Interviewer: The target is a bacterial muconolactone isomerase domain-containing protein.

Target sequence: MKILALEVENPACAQTVNPELLREEALAVKQLMQAGWIREIYFHAEAHTAVIVMEAQDRSEAEAFLFGLPLVRSGAIRFDIIPLEPYDGFNRLL

Starting antibody Fv, each chain numbered sequentially: VH: QITLKESGPTLVKPTQTLTLTCTVSGFSLTEYIVHWIRQPPGKALEWLGVILPNGRTTYNAAFMSRLTITKDNSKNQVVLTMNNMDPVDTATYYCARSDTTTQSLDYWGQGTLVTVSS VL: DIQMTQSPSSLSASVGDRVTITCKASQDVNDYVAWYQQKPGKAPKLLIYDATNRETGVPDRFSGSGYGTDFTFTISSLQPEDIATYFCQQHFLPRYTFGQGTKLEIK

Designer: All structures and binding effects here are computed, not measured.

Interviewer: Is predicted binding enhanced by light-chain D31K?

Designer: Yes, enhanced. Asp31, in CDR-L1, puts a negative charge near the target's Glu24. Lys31 hardly reaches that glutamate, so the gain probably comes from relieving repulsion. This mutant becomes the running best.

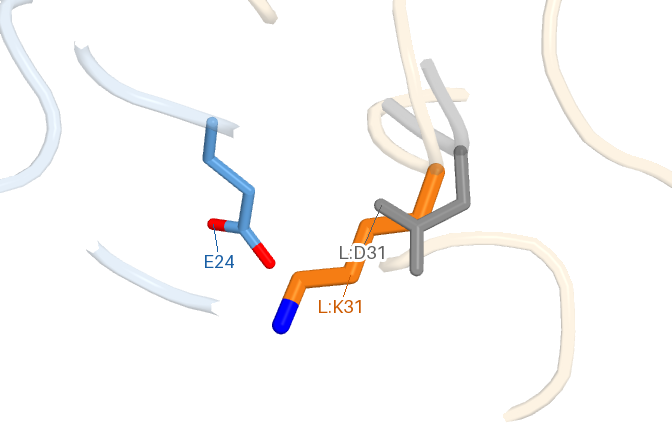
Light-chain D31K beside Glu24, with the old side chain gray, the new one orange and the target blue. Only one of the repeated predictions is pictured each time, with dashes for its possible hydrogen bonds; some don't hold up in repeat predictions, and the text doesn't count them.

Interviewer: Is heavy-chain Q103D with light-chain Y32N expected to raise or reduce affinity?

Designer: Expected to reduce it greatly. Gln103, in CDR-H3, hydrogen-bonds to the target's Arg73 and Phe67 backbone, while Tyr32 bonds to target Glu24 and lies against Arg73. Shorter side chains may not reach these partners, but the mutant cannot be placed reliably, and this pair alone cannot assign blame.

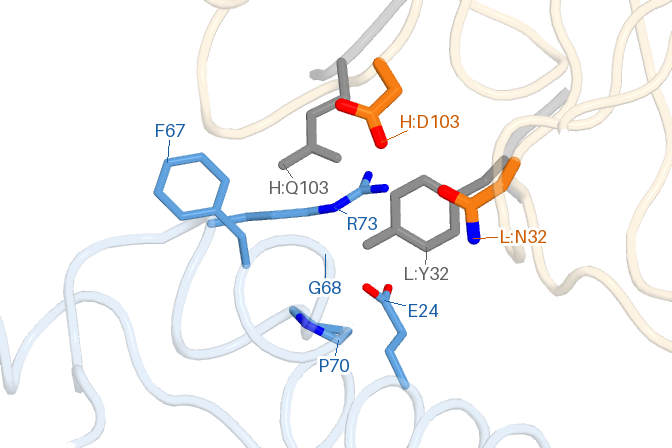
Heavy-chain Q103D and light-chain Y32N, overlaid on the earlier pose near target Glu24, Phe67 and Arg73.

Interviewer: Is predicted binding lost with heavy-chain L52I?

Designer: No, it's preserved. Leu52, in CDR-H2, rests against the target's Ala64 and Phe67. Isoleucine keeps only Phe67, which suggests that this hydrophobic contact matters more. The running best retains leucine.

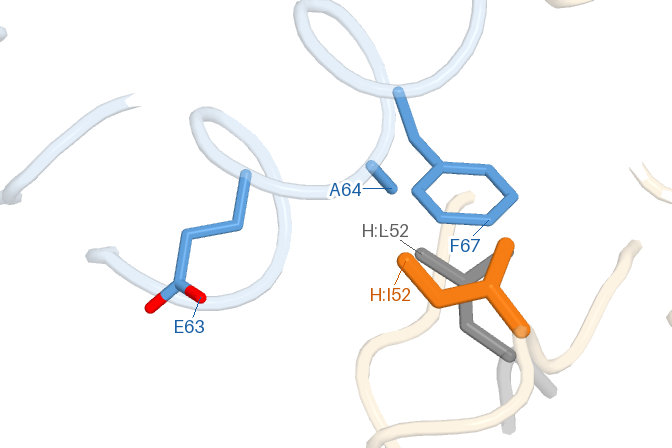
Heavy-chain L52I with target Glu63, Ala64 and Phe67.

Interviewer: Does heavy-chain T100Q enhance modelled binding?

Designer: No, it's essentially unaltered. Glutamine keeps threonine's contact with target Phe67, reaches Arg73 and hydrogen-bonds to the Val72 backbone. Meanwhile, some light-chain packing against target Glu24 and Ala28 disappears, perhaps offsetting the gains. Thr100 stays.

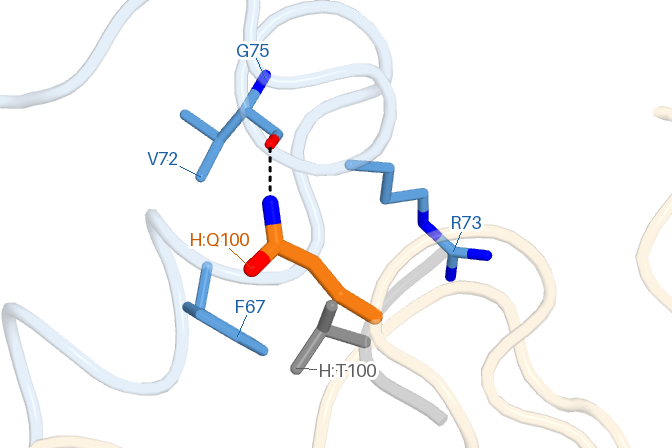
Heavy-chain T100Q with target Phe67, Val72 and Arg73.

Interviewer: Is light-chain R95L expected to be affinity-enhancing or affinity-reducing?

Designer: Expected to be strongly reducing. Arg95, in CDR-L3, forms a salt bridge with the target's Glu61 and leans on Trp37. Leucine has neither the charge nor the reach, a likely cause, though the mutant's binding geometry is uncertain.

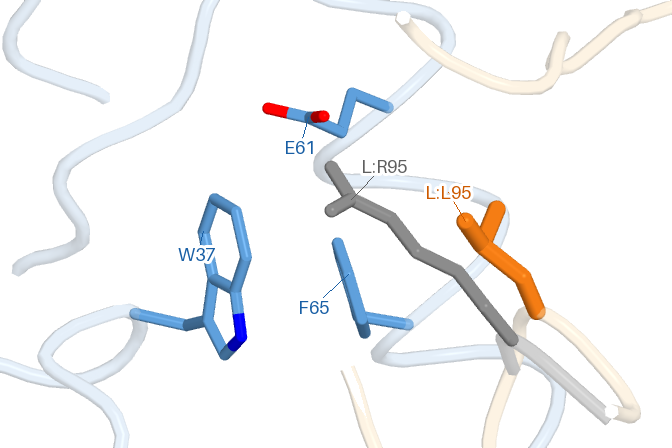
Light-chain R95L with target Trp37, Glu61 and Phe65.

Interviewer: Is binding lost with heavy-chain R56S?

Designer: No, a gain is predicted. Arg56, in CDR-H2, makes a salt bridge with target Glu63 but also presses against the positively charged Arg59. Serine hydrogen-bonds to Glu63 and still touches Ser60. Removing the repulsion seems worth more than keeping the salt bridge. The change joins the running best.

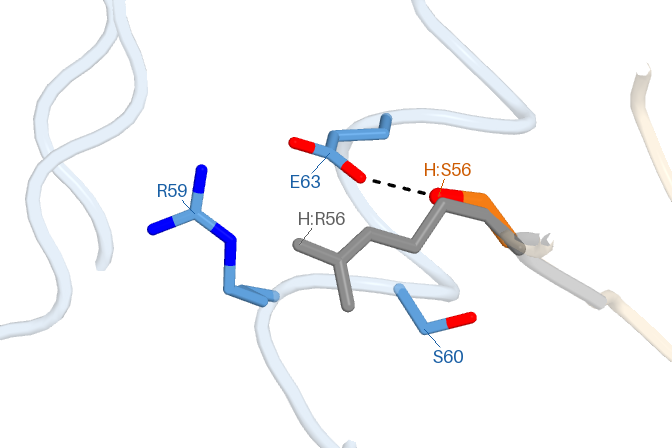
Heavy-chain R56S with target Arg59, Ser60 and Glu63.

Interviewer: Is predicted binding enhanced by heavy-chain T58K plus light-chain L93V?

Designer: No, sharply diminished. Thr58 sits against target Ala64, and Leu93 against the helical residues Ala28, Gln31 and Leu32. Lysine may crowd its site, and valine may leave a gap. With no dependable model of the complex, either could be responsible.

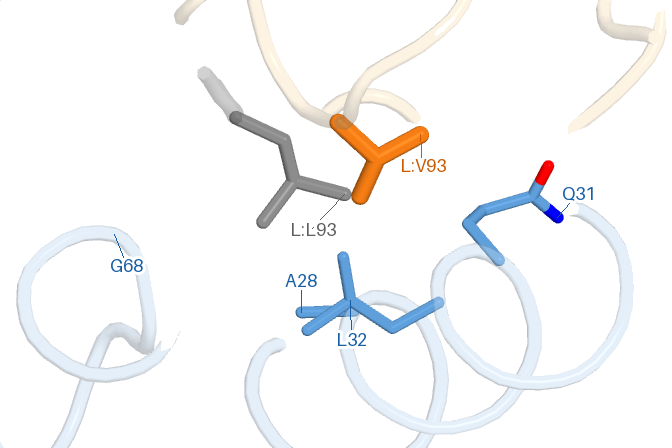
Light-chain L93V with target Ala28, Gln31 and Leu32.

Interviewer: Should light-chain F92S strengthen or weaken binding?

Designer: It's expected to weaken it greatly. Phe92, in CDR-L3, covers the target's Leu27 and Ala28, and its backbone hydrogen-bonds to Arg73. Serine only grazes the target, the antibody shifts, and heavy-chain Thr57 loses its bonding to target Ser60. The ring probably helps seat the antibody on this hydrophobic patch.

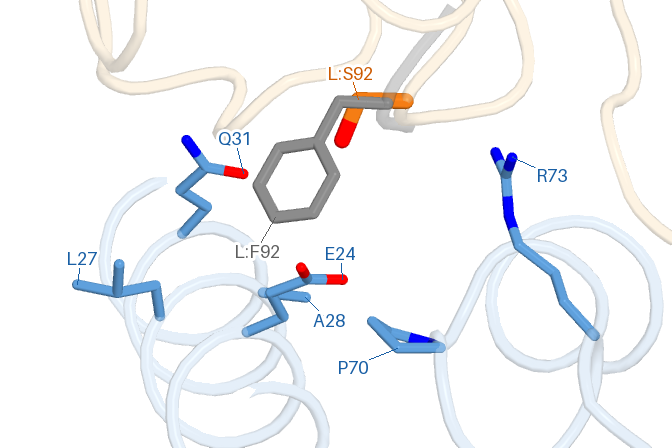
Light-chain F92S with target Leu27, Ala28, Gln31 and Arg73.

Interviewer: Is binding lost with heavy-chain T58R?

Designer: Yes, predicted binding declines steeply. No trustworthy arrangement emerges to show what replaces threonine's contact with target Ala64. A long, positive side chain seems to fit poorly here, so lysine could have been enough to spoil the earlier pair.

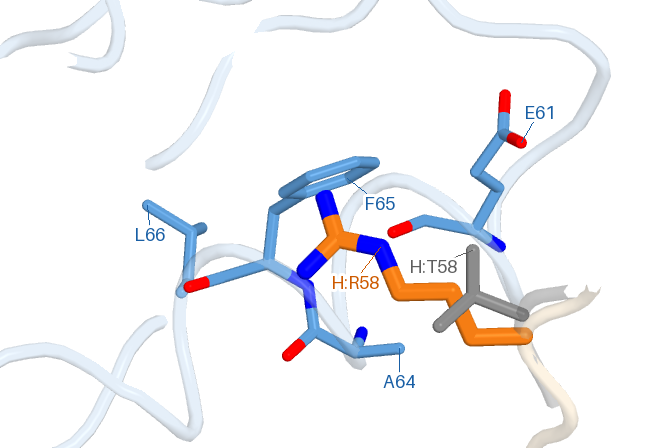
Heavy-chain T58R, overlaid on the earlier pose near target Glu61, Ala64 and Phe65.

Interviewer: Does light-chain F92E enhance computed binding?

Designer: No, it's greatly diminished. Glutamate keeps the backbone hydrogen bond to target Arg73 but gives up the packing against Leu27 and Ala28. Taken with the serine mutant, this points to the nonpolar ring as the part that matters, since the backbone bond cannot make up for it.

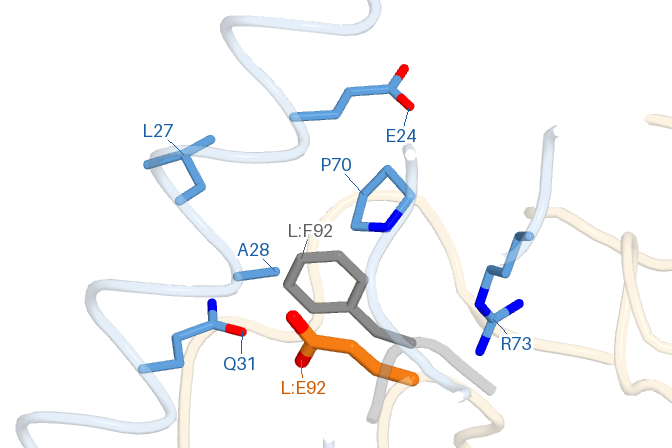
Light-chain F92E with target Leu27, Ala28 and Arg73.

Interviewer: Is heavy-chain Q103Y expected to raise or lower affinity?

Designer: Expected to lower it. Tyrosine still bonds to the target's Phe67 backbone and lies against Arg73, but no longer hydrogen-bonds to that arginine. Heavy-chain Ile33 and Thr100 also lose touch with Phe67, so the ring may unsettle its neighbors.

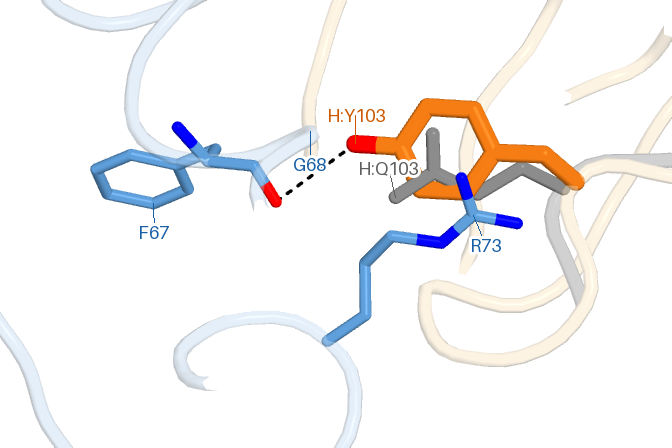
Heavy-chain Q103Y with target Phe67, Gly68 and Arg73.

Interviewer: Is binding lost when heavy-chain Q103W accompanies light-chain Y32H?

Designer: Yes, modelled binding declines. Tryptophan spreads over target Phe67, Gly68 and Arg73 without glutamine's hydrogen bonds. Histidine keeps tyrosine's bond to target Glu24 but not its packing. Light-chain Arg95 also loses its salt bridge to target Glu61. The cost cannot be pinned on either change alone.

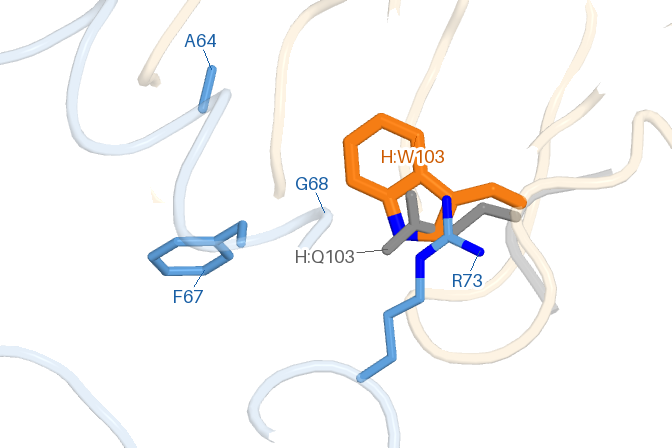
Heavy-chain Q103W with target Phe67, Gly68 and Arg73.

Interviewer: Is predicted binding enhanced by heavy-chain N54S with light-chain N30L?

Designer: Yes, enhanced. Asn54 only brushes target Glu63, whereas serine hydrogen-bonds to it. Asn30 touches target Glu24, and leucine extends that contact to the nonpolar Leu27 and Ala28. Light-chain Lys31 now forms a salt bridge with Glu24, although heavy-chain Thr57 lets go of target Ser60. Either change could supply the gain, and both enter the running best.

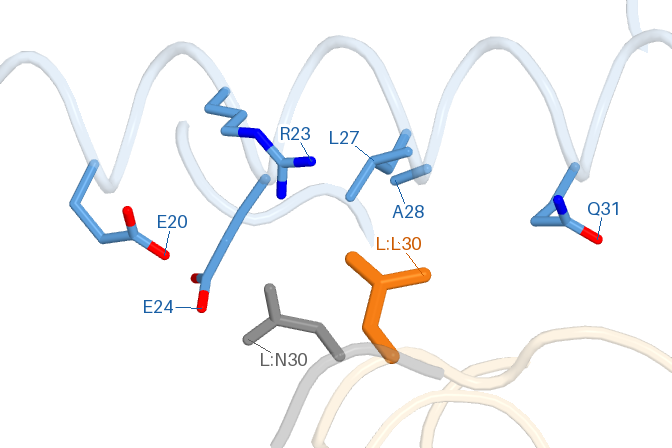
Light-chain N30L with target Glu24, Leu27 and Ala28.

Interviewer: Is heavy-chain T101R expected to be affinity-enhancing or affinity-reducing?

Designer: Expected to be neither. Both residues hydrogen-bond to target Arg73 through their own backbone, which may explain the tolerance. Threonine's additional bond to the Arg73 backbone goes at no evident cost. Thr101 stays.

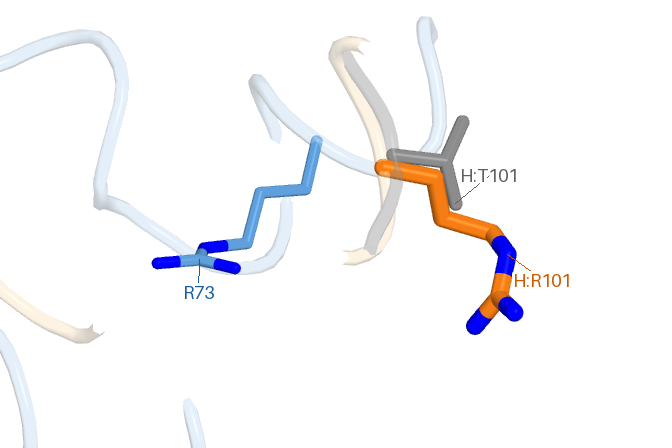
Heavy-chain T101R with target Arg73.

Interviewer: Is binding lost with heavy-chain Q103M?

Designer: Yes, predicted binding falls a long way. Methionine is close to glutamine in size and nestles against target Phe67 and Arg73, but hydrogen-bonds to neither. Contacts elsewhere come and go, yet the simplest reading is that filling the same space cannot replace the polar amide.

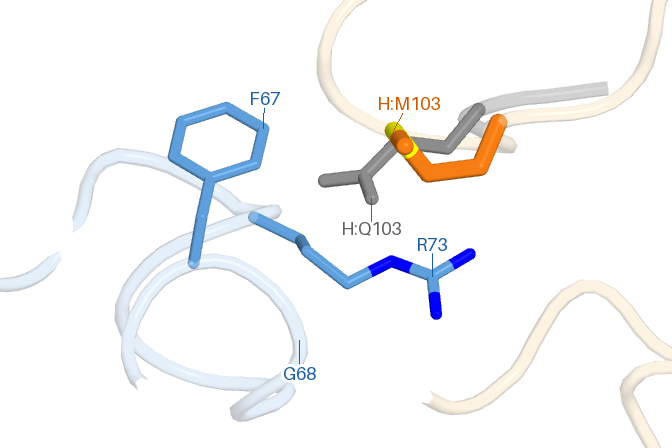
Heavy-chain Q103M with target Phe67, Gly68 and Arg73.

Interviewer: Do heavy-chain S54N and T100I together enhance modelled binding?

Designer: No, it's diminished. Restoring asparagine removes the hydrogen bond to target Glu63. Isoleucine touches target Phe67 as threonine does, while heavy-chain Ile33 loses that contact. This fits a useful role for Ser54, but the isoleucine may share the blame.

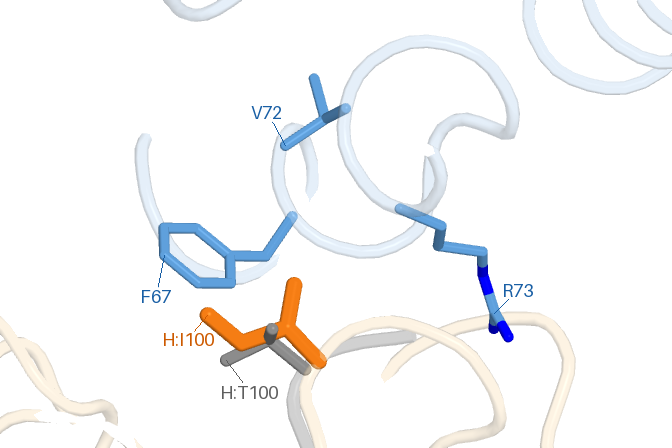
Heavy-chain T100I with target Phe67, Val72 and Arg73.

Interviewer: Should light-chain D28G raise or lower affinity?

Designer: It's expected to do neither. Asp28, in CDR-L1, rests against target Gln31, and glycine makes a backbone hydrogen bond to it instead. The side chain appears dispensable, but the running best keeps it.

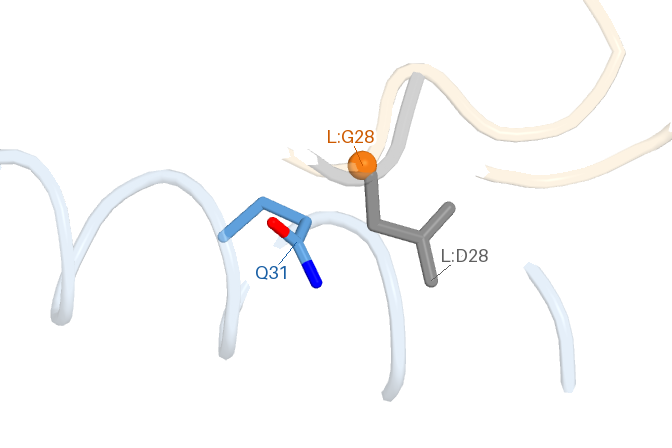
Light-chain D28G with target Gln31.

Interviewer: Is binding lost with heavy-chain Q103D alone?

Designer: Yes, predicted binding declines sharply. A negative charge might seem to suit target Arg73, but aspartate scarcely reaches it, and glutamine's bonds to Arg73 and the Phe67 backbone vanish. Aspartate is shorter and cannot donate a side-chain hydrogen bond, which probably explains the loss. This change could by itself account for the earlier result with light-chain Y32N.

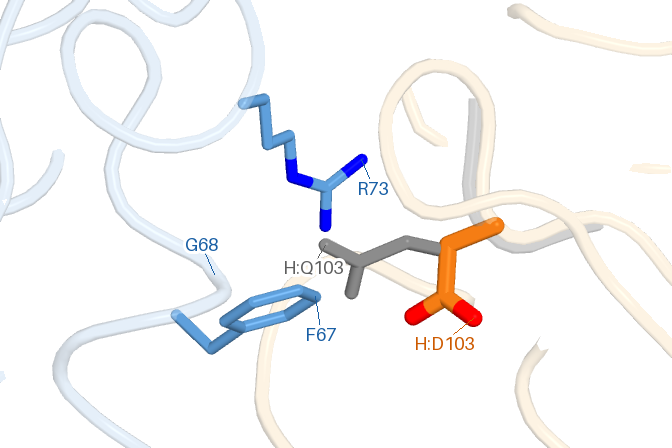
Heavy-chain Q103D with target Phe67, Gly68 and Arg73.

Interviewer: Which design is best overall?

Designer: The one combining light-chain N30L and D31K with heavy-chain N54S and R56S. It is predicted to bind far better than the start, with moderate confidence in the modelled interface.

Its sequence: VH: QITLKESGPTLVKPTQTLTLTCTVSGFSLTEYIVHWIRQPPGKALEWLGVILPSGSTTYNAAFMSRLTITKDNSKNQVVLTMNNMDPVDTATYYCARSDTTTQSLDYWGQGTLVTVSS VL: DIQMTQSPSSLSASVGDRVTITCKASQDVLKYVAWYQQKPGKAPKLLIYDATNRETGVPDRFSGSGYGTDFTFTISSLQPEDIATYFCQQHFLPRYTFGQGTKLEIK

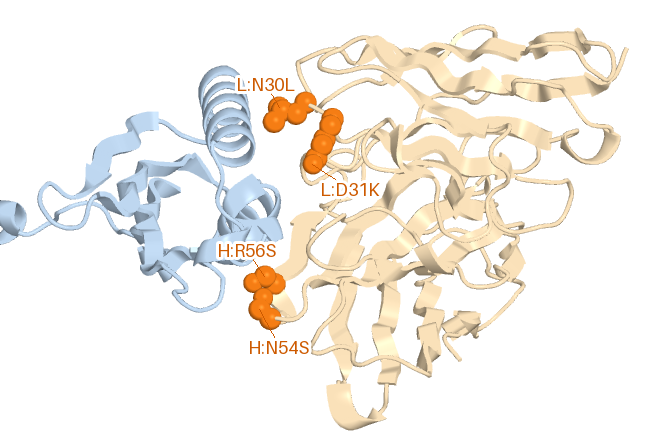
The whole complex, with the target pale blue, the antibody pale orange and side chains that differ from the start as orange spheres.

Interviewer: What does this target want from a binder?

Designer: The predictions favor glutamine at heavy-chain 103 to hydrogen-bond with target Arg73 and the Phe67 backbone, a hydrophobic ring at light-chain 92 against the helix around target Ala28, and arginine at light-chain 95 facing target Glu61. Around these, they favor lysine at light-chain 31 near target Glu24, a small hydrogen-bonding residue at heavy-chain 56 beside target Glu63, and compact threonine at heavy-chain 58. Heavy-chain Ser54 and light-chain Leu30 are favored as a pair, adding polar and nonpolar contact respectively. Heavy-chain 52, 100 and 101 and light-chain 28 show some latitude.

They argue against placing like charges beside target Glu24 or Arg59, long positive side chains at heavy-chain 58, and small polar or acidic ones at light-chain 92. They also disfavor trading the amide at heavy-chain 103 for bulk, hydrophobicity or negative charge.